The target is a DUF3892 domain-containing protein from Cellulomonas.

Target sequence: MSIRITHIRLSDGIRDHEHITDVRWTSREDHGEGVSSSAAVVKWIDKEGGRAFVGSNGTEQRVTTVHPAFGTAHLRTCADGSWTDNLLALDEF

Starting nanobody, numbered sequentially along the chain: QVQLQESGGGLVQAGGSLRLSCAASGRTFSLYVMGWFRKAPGKEREFVAAITRSSGSTYYADSVKGRFAFSRDNAKNTVYLQMNSLKPEDTAVYYCVASDLFLISFGSEDSWDYWGQGTQVTVSS

Predicted structure:
Amino acid sequence: MSIRITHIRLSDGIRDHEHITDVRWTSREDHGEGVSSSAAVVKWIDKEGGRAFVGSNGTEQRVTTVHPAFGTAHLRTCADGSWTDNLLALDEF
Amino acid sequence: QVQLQESGGGLVQAGGSLRLSCAASGRTFSLYVMGWFRKAPGKEREFVAAITRSSGSTYYADSVKGRFAFSRDNAKNTVYLQMNSLKPEDTAVYYCVASDLFLISFGSEDSWDYWGQGTQVTVSS
């Protein structure tokens, strides 16, 4: 299963990656919808090999997991081997 | 596993309100995403609402948005569906559902492993 993340929820109104608490997504295979915590998506990617993306139609960027030495594991987009901020550009829900 | 028991169904006039409850027994309730489906006569089961396990974030089908409110009480292993501004079209058997999957496609019945027996809601015109 692979997903496209379409919306984010932020804690405390702080727009950074560690404050993304939940994401809304659509399945790319069957177009089903869901909402998951960022922690659940991190585990899904790491433990089940899940694939998540932001964007569509040739502008998709892969979502990866980040495990800082201090702080909360979180999600970021990546392009060409570098971190990008496309999750933070998404609409809130 | 987890066992789910709905309650609070009944007969209500259009425009009225009803509160459904779903009690979970078995494993720790906080491990589950909880949801509601409904089955009206002559229709397929349809997704109504879901609530995430951690933050309690909610998601609603478009047909009930703004009228229904979903909440959870992890200390009591119970979720509540407050249904306001009820319409005859809301008449259905309502099923409490649960899943411990990391990702759940809400409208997919196969994503939900645990189903209650259902409670009848009837909205008269």
């Amino acid at each position: 299963m692979s997903i496209r993340i379409t919306h984010i929820r932020l804690s405390d109104g702080i727009r950074d990656h560690e404050h993304i608490t939940d994401v809304r997504w659509t399945s790319r295979e069957d177009h089903g919808e869901g909402v998951s915590s960022s922690a659940a998506v991190v585990k899904w990617i790491d433990k089940e090999g899940g694939r998540a993306f932001v964007g569509s139609n040739g502008t998709e960027q892969r979502v990866t997991t980040v495990h800082p030495a201090f702080g909360t594991a979180h999600l970021r987009t990546c392009a060409d081997g570098s971190w990008t901020d496309n999750l933070l550009a998404l609409d809130e829900f | 596993q987890v066992q789910l028991q709905e309650s609070g169904g009944g007969l209500v006039q259009a425009g009225g309100s009803l509160r459904l409850s779903c009690a979970a027994s078995g494993r720790t309730f906080s491990l589950y995403v909880m949801g509601w489906f409904r089955k009206a006569p002559g229709k397929e089961r349809e997704f109504v609402a879901a609530i995430t396990r951690s933050s309690g974030s909610t998601y609603y089908a478009d047909s009930v948005k703004g009228r229904f409110a979903f909440s959870r009480d992890n200390a009591k292993n119970t979720v509540y569906l407050q249904m306001n501004s009820l319409k005859p079209e809301d008449t259905a058997v309502y099923y409490c559902v649960a899943s411990d999957l990391f990702l759940i496609s809400f409208g997919s019945e196969d994503s939900w492993d645990y189903w209650g027996q259902g409670t009848q809601v009837t909205v008269s015109s």

All structures and binding outcomes here are computed, and none has been measured.

Step 1. Do p.Ser55Asp, p.Leu103Pro and p.Ile104Val together affect how the nanobody binds?

Prediction: They seem to; binding weakens, and the starting sequence remains the working design. The variant has no reliable pose, so only the old contacts offer clues. In CDR2, Ser55 hydrogen-bonds to target Asp22, which could repel an aspartate. In CDR3, Leu103 fills a hydrophobic patch including target Ile3, Trp25, Val41 and Trp44, which proline may cover poorly, while Ile104 only grazes the target. No single substitution can be blamed.

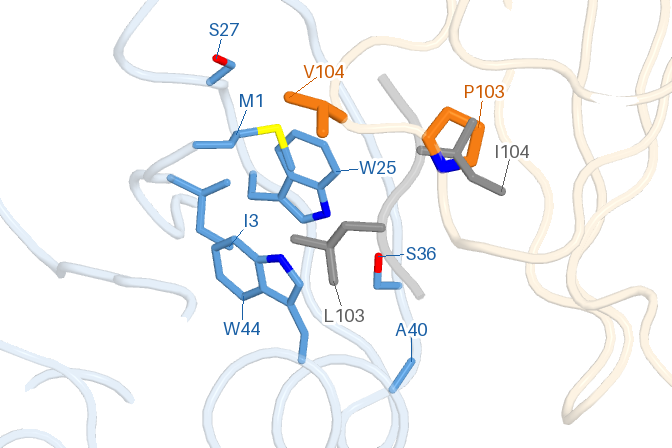
p.Leu103Pro and p.Ile104Val laid onto the earlier pose near target Ile3, Trp25 and Trp44, with old side chains gray, new ones orange and target residues blue. In every panel, a dashed line is a polar contact in that particular model; the discussion ignores those that don't recur across predictions.

Step 2. Does the p.Phe106Ile variant hold the target more tightly?

Prediction: Seemingly not; its grip loosens. Phe106 in CDR3 makes a backbone-to-backbone hydrogen bond with target Glu33 and lies against Gly34 and Val35. The variant cannot be placed with confidence, but a flat ring plausibly covers the exposed strand at glycine better than a branched side chain.

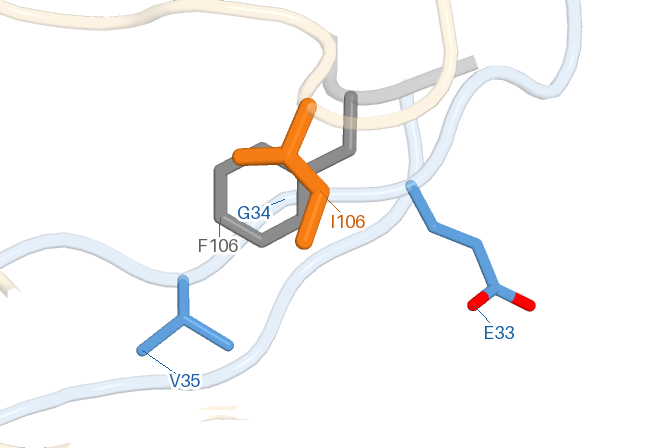
p.Phe106Ile beside target Glu33, Gly34 and Val35.

Step 3. How would p.Tyr59Arg with p.Ile104Gly change engagement with the target?

Prediction: Engagement weakens, and no dependable pose emerges. Tyr59 in CDR2 rests on target Arg24 and Val35 and hydrogen-bonds to Glu33. Arginine would bring positive charge near Arg24, while glycine could make CDR3 floppier. Either might contribute.

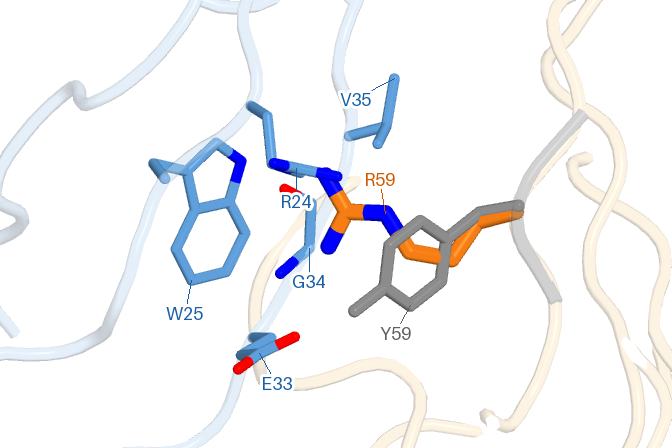
p.Tyr59Arg laid onto the earlier pose near target Arg24, Glu33 and Val35.

Step 4. Do p.Arg53Trp, p.Phe102Tyr and p.Ile104Val affect binding?

Prediction: They seem to; binding improves greatly, and this becomes the working design. In CDR3, Tyr102 keeps phenylalanine's contacts with target helix residues Lys43, Trp44 and Glu48 and also reaches Ala40. In CDR2, Arg53 only brushes target Ala40, and its tryptophan replacement has no lasting contact. Val104 stays marginal, while binder Ser57 settles against target Asp22. Fuller coverage of the helix may help, but no substitution is isolated.

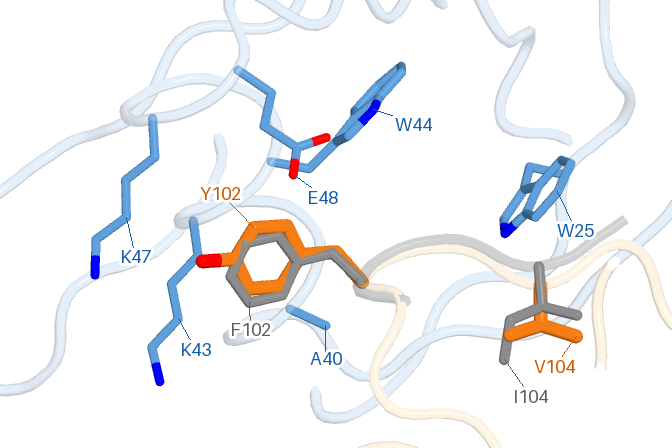
p.Phe102Tyr and p.Ile104Val with target Trp25, Ala40, Lys43, Trp44 and Glu48.

Step 5. Does the p.Thr52Ile variant hold on more tightly?

Prediction: Seemingly yes, and it is carried forward. This CDR2 position trades a hydrogen bond to target Asp22 for packing against the strand at Val35 and Ser37. Binder Tyr102 gains a backbone hydrogen bond to target Ser36, although Ser57 no longer leans on Asp22. Nonpolar contact appears to be worth more here than threonine's polar bond.

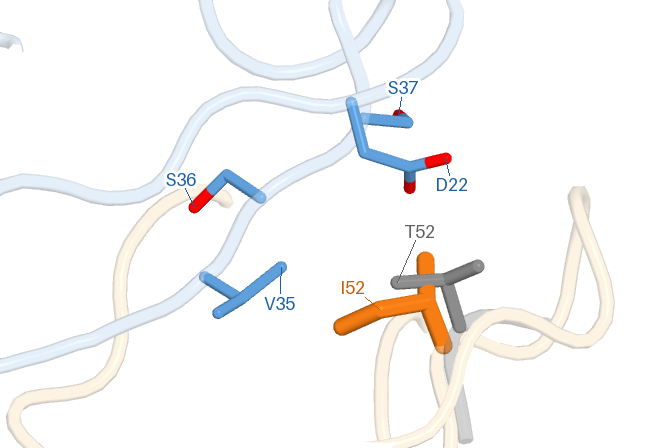
p.Thr52Ile among target Asp22, Val35 and Ser37.

Step 6. How would p.Tyr102Ser change engagement?

Prediction: It weakens engagement. Ser102 still touches target Trp44 and hydrogen-bonds to Glu48, but loses the packing on Ala40 and Lys43 and the backbone bond to Ser36. A small hydroxyl side chain apparently cannot replace a ring spread across the helix.

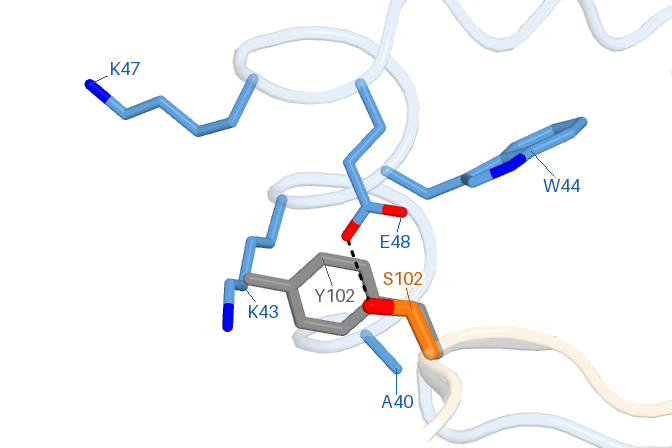
p.Tyr102Ser facing target Ala40, Lys43, Trp44 and Glu48.

Step 7. Do p.Ile52Val and p.Thr58Gly affect binding?

Prediction: They don't appear to, and the working design stays as it is. Val52 keeps the contacts with target Val35 and Ser37 and adds Ser36. Position 58 in CDR2 bonds to target Arg9 through its backbone, which glycine preserves. Both roles seem to survive smaller side chains.

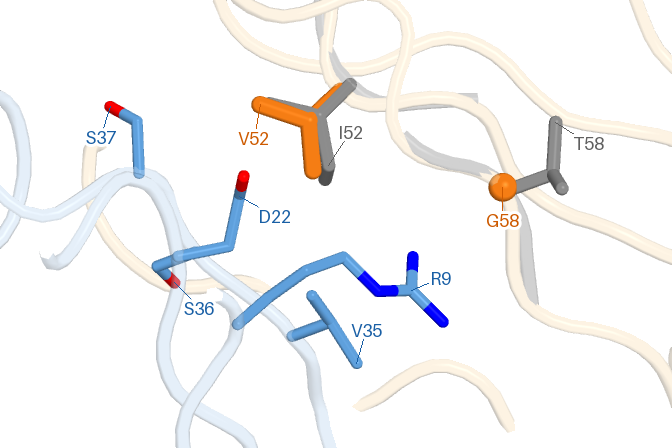
p.Ile52Val and p.Thr58Gly with target Arg9, Val35, Ser36 and Ser37.

Step 8. Does the variant with p.Tyr102Ser and p.Ser105Ala hold on more tightly?

Prediction: Seemingly not; its grip loosens sharply. Ser102 again gives up packing on target Ala40 and Lys43, though the backbone bond to Ser36 survives. In CDR3, Ala105 sits against target Gly32, which serine only skims, and binder Tyr32 gains a hydrogen bond to target Lys43. The larger drop than in step 6 suggests that alanine adds a cost, but the contacts do not explain it.

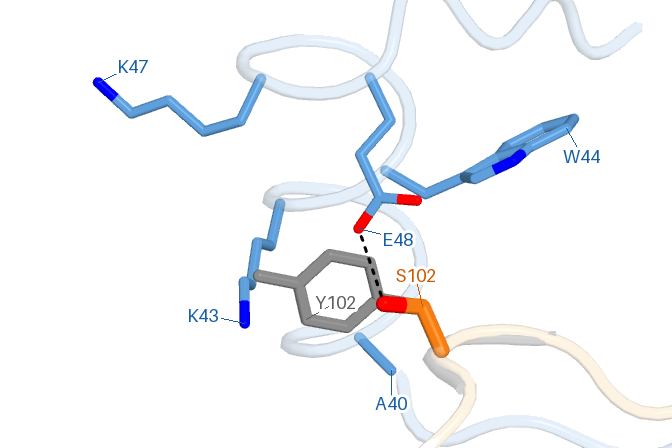
p.Tyr102Ser beside target Ala40, Lys43, Trp44 and Glu48.

Step 9. How would p.Ser57Gly, p.Ser105Thr and p.Phe106Tyr change engagement?

Prediction: They weaken it. Gly57 in CDR2 loses serine's hydrogen bond to target Arg9. Thr105 meets target Gly32, and Tyr106 keeps phenylalanine's contacts while adding a hydrogen bond to the backbone of target Val35. The lost Arg9 bond is a plausible cause, though the substitutions are not separated.

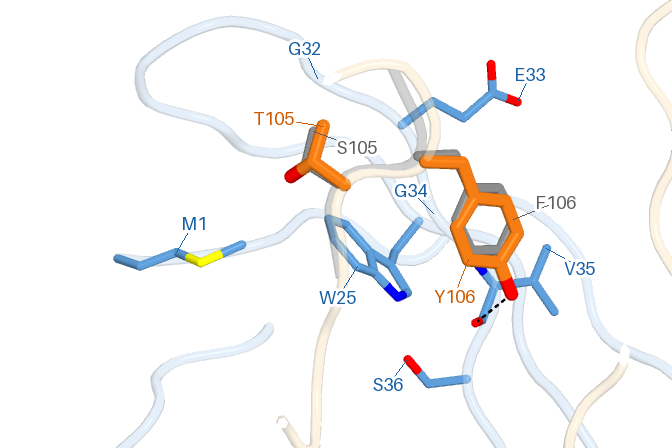
p.Phe106Tyr and p.Ser105Thr along target Gly32, Glu33, Gly34 and Val35.

Step 10. Do p.Ser54Glu, p.Ser55Val and p.Gly107Ser affect binding?

Prediction: They seem to; binding weakens greatly. Glu54 in CDR2 gains a hydrogen bond to target Ser37, but Val55 cannot keep serine's bond to Asp22, and binder Thr58 loses its backbone bond to Arg9. In CDR3, Ser107 lacks even glycine's faint contact with target Glu33. Disruption of CDR2's polar anchors may outweigh the new bond.

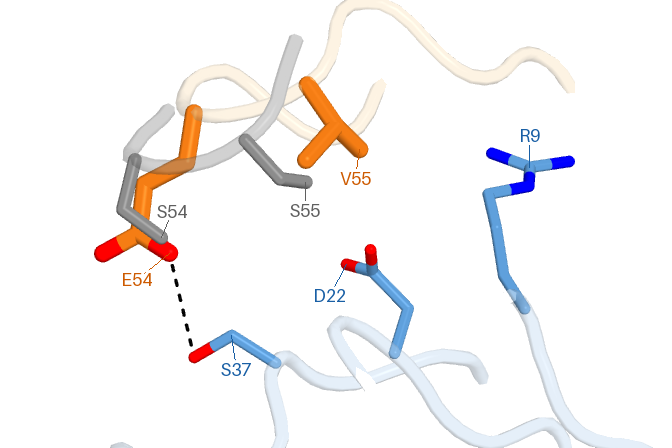
p.Ser55Val and p.Ser54Glu near target Arg9, Asp22 and Ser37.

Step 11. Does the variant with p.Ser54Gly and p.Leu101Ala hold on more tightly?

Prediction: Seemingly yes, and it becomes the working design. Gly54 drops serine's glancing contact with target Ser37, and CDR3 position 101 has no persistent contact as leucine or alanine. Tyr32 in CDR1 gains a hydrogen bond to target Lys43. Smaller side chains may let the loops settle, but that bond also appears in step 8, so the contacts offer no full explanation.

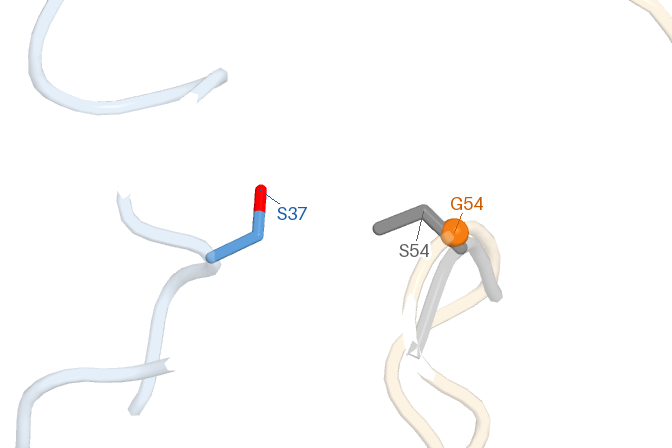
p.Ser54Gly near target Ser37.

Step 12. How would p.Phe106Asn change engagement?

Prediction: It weakens engagement. Asn106 retains the backbone bond to target Glu33 but no longer covers Gly34 and Val35, and binder Tyr102 loses its bond to Ser36. Together with step 2, this suggests that the ring itself matters.

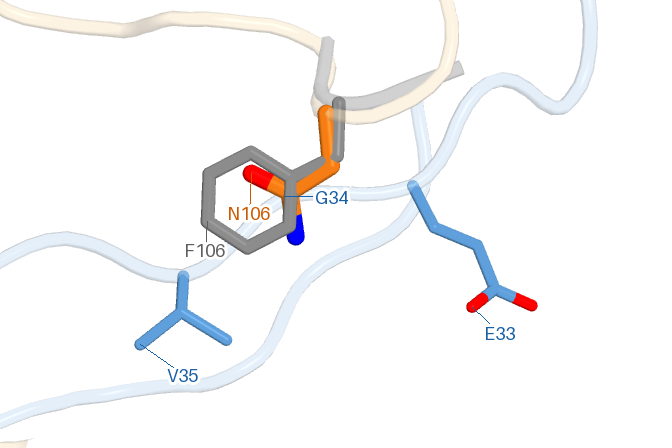
p.Phe106Asn beside target Glu33, Gly34 and Val35.

Step 13. Does p.Leu103Trp affect binding?

Prediction: It doesn't appear to, and leucine is kept. Trp103 still contacts target Trp25, Val41 and Trp44, exchanging Met1 and Ile3 for Ser36 and Ala40. The pose shifts: binder Tyr32 moves from target Ala40 and Lys43 to Asp22 and Val35, and Ile52 leaves Ser37. The patch seems to accept a larger hydrophobic group, with gains and losses balancing.

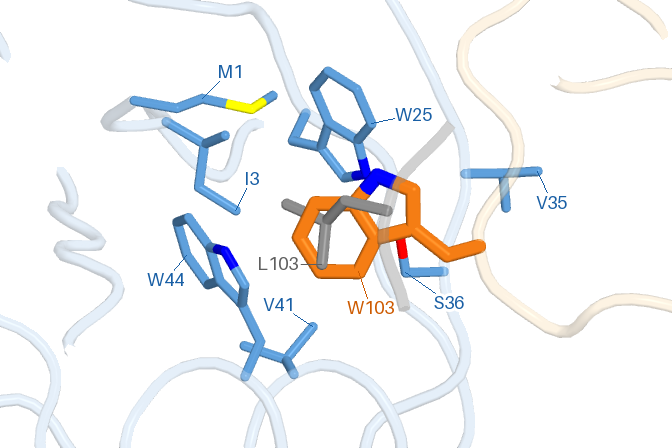
p.Leu103Trp among target Met1, Ile3, Trp25, Val41 and Trp44.

Step 14. Does the variant with p.Tyr102Ile and p.Leu103Trp hold on more tightly?

Prediction: Seemingly not; its grip loosens markedly. The pose shifts again, and Trp103 makes the same contacts as in step 13. Ile102 touches target Ala40 and forms a backbone bond with Ser37, but abandons Lys43, Trp44 and Glu48. Since Trp103 alone is about neutral, the comparison points to position 102, where hydrophobicity without a ring seems insufficient.

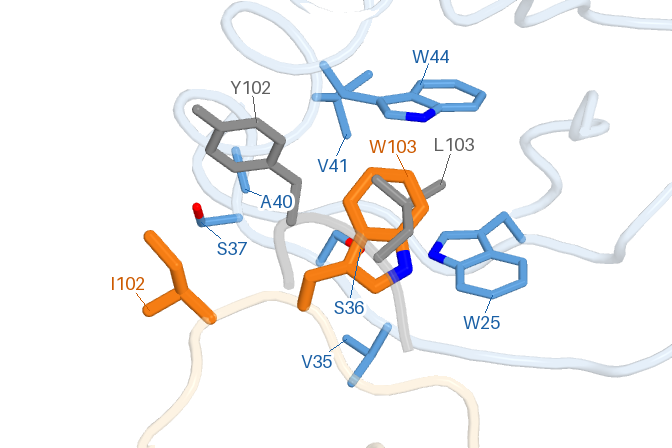
p.Leu103Trp and p.Tyr102Ile with target Trp25, Ser37, Ala40 and Trp44.

Step 15. How would p.Tyr59Val, p.Val104Asn and p.Ser105Ile change engagement?

Prediction: They weaken it greatly, leaving no trustworthy pose. Valine removes the ring that rests on target Arg24 and Val35. Positions 104 and 105 lie only loosely near target Trp25 and Glu33, but a polar asparagine or bulky isoleucine could disturb CDR3. Their separate effects are unknown.

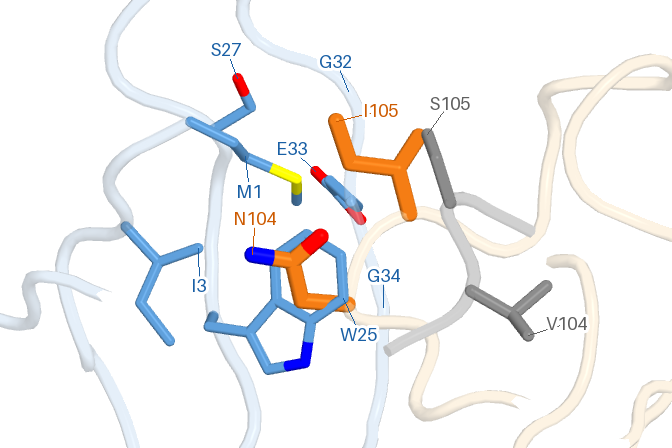
p.Val104Asn and p.Ser105Ile laid onto the earlier pose near target Trp25, Gly32 and Glu33.

Step 16. Do p.Tyr32Arg and p.Phe106Val affect binding?

Prediction: They seem to; binding weakens. Arg32 loses tyrosine's contacts with target Ala40 and Lys43, perhaps repelled by the lysine. Val106 keeps the backbone bond to target Glu33 but uncovers Gly34 and Val35. A regained hydrogen bond from binder Tyr59 to Glu33 apparently cannot offset losing both rings.

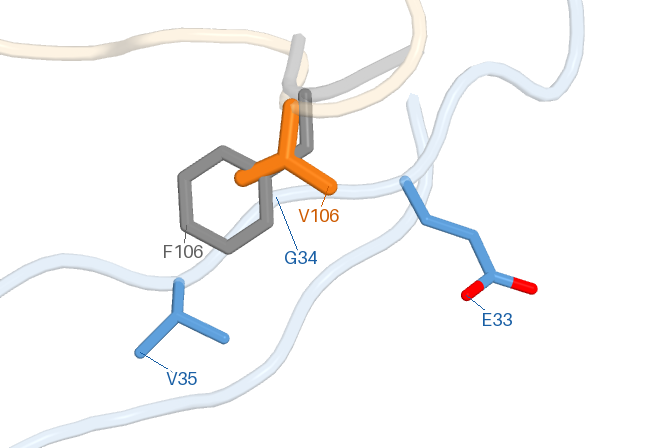
p.Phe106Val beside target Glu33, Gly34 and Val35.

The best design overall is the working design from step 11, carrying p.Thr52Ile, p.Arg53Trp, p.Ser54Gly, p.Leu101Ala, p.Phe102Tyr and p.Ile104Val. It is predicted to bind far better than the start, through a confidently modelled interface.

Final sequence: QVQLQESGGGLVQAGGSLRLSCAASGRTFSLYVMGWFRKAPGKEREFVAAIIWGSGSTYYADSVKGRFAFSRDNAKNTVYLQMNSLKPEDTAVYYCVASDAYLVSFGSEDSWDYWGQGTQVTVSS

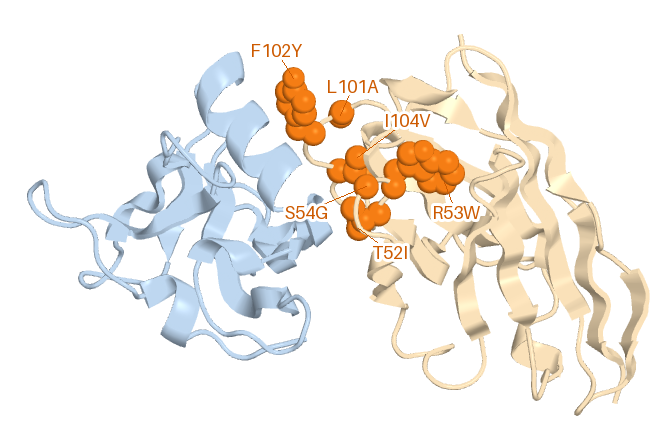
The final complex, with the target pale blue, the nanobody pale orange and side chains that differ from the start as orange spheres.

The predictions favor a CDR3 with an aromatic ring at 102 across the target's helix, a large hydrophobic residue at 103 against target Trp25, Val41 and Trp44, and phenylalanine at 106 over target Gly34 and Val35. In CDR2, they favor a branched nonpolar residue at 52 beside target Val35. With less certainty, because these positions change only in combination, they favor keeping Ser55 for target Asp22, Ser57 for Arg9, Tyr59 for Arg24 and Val35, and CDR1's Tyr32 for Ala40 and Lys43. Position 58 appears to need only its backbone, and small residues at 54 and 101 do well together.

The predictions disfavor replacing the rings at 102 and 106 with small polar or branched side chains, even when a hydrogen bond is kept or gained. More tentatively, they disfavor removing CDR2's polar anchors or placing a charge beside a like charge on the target.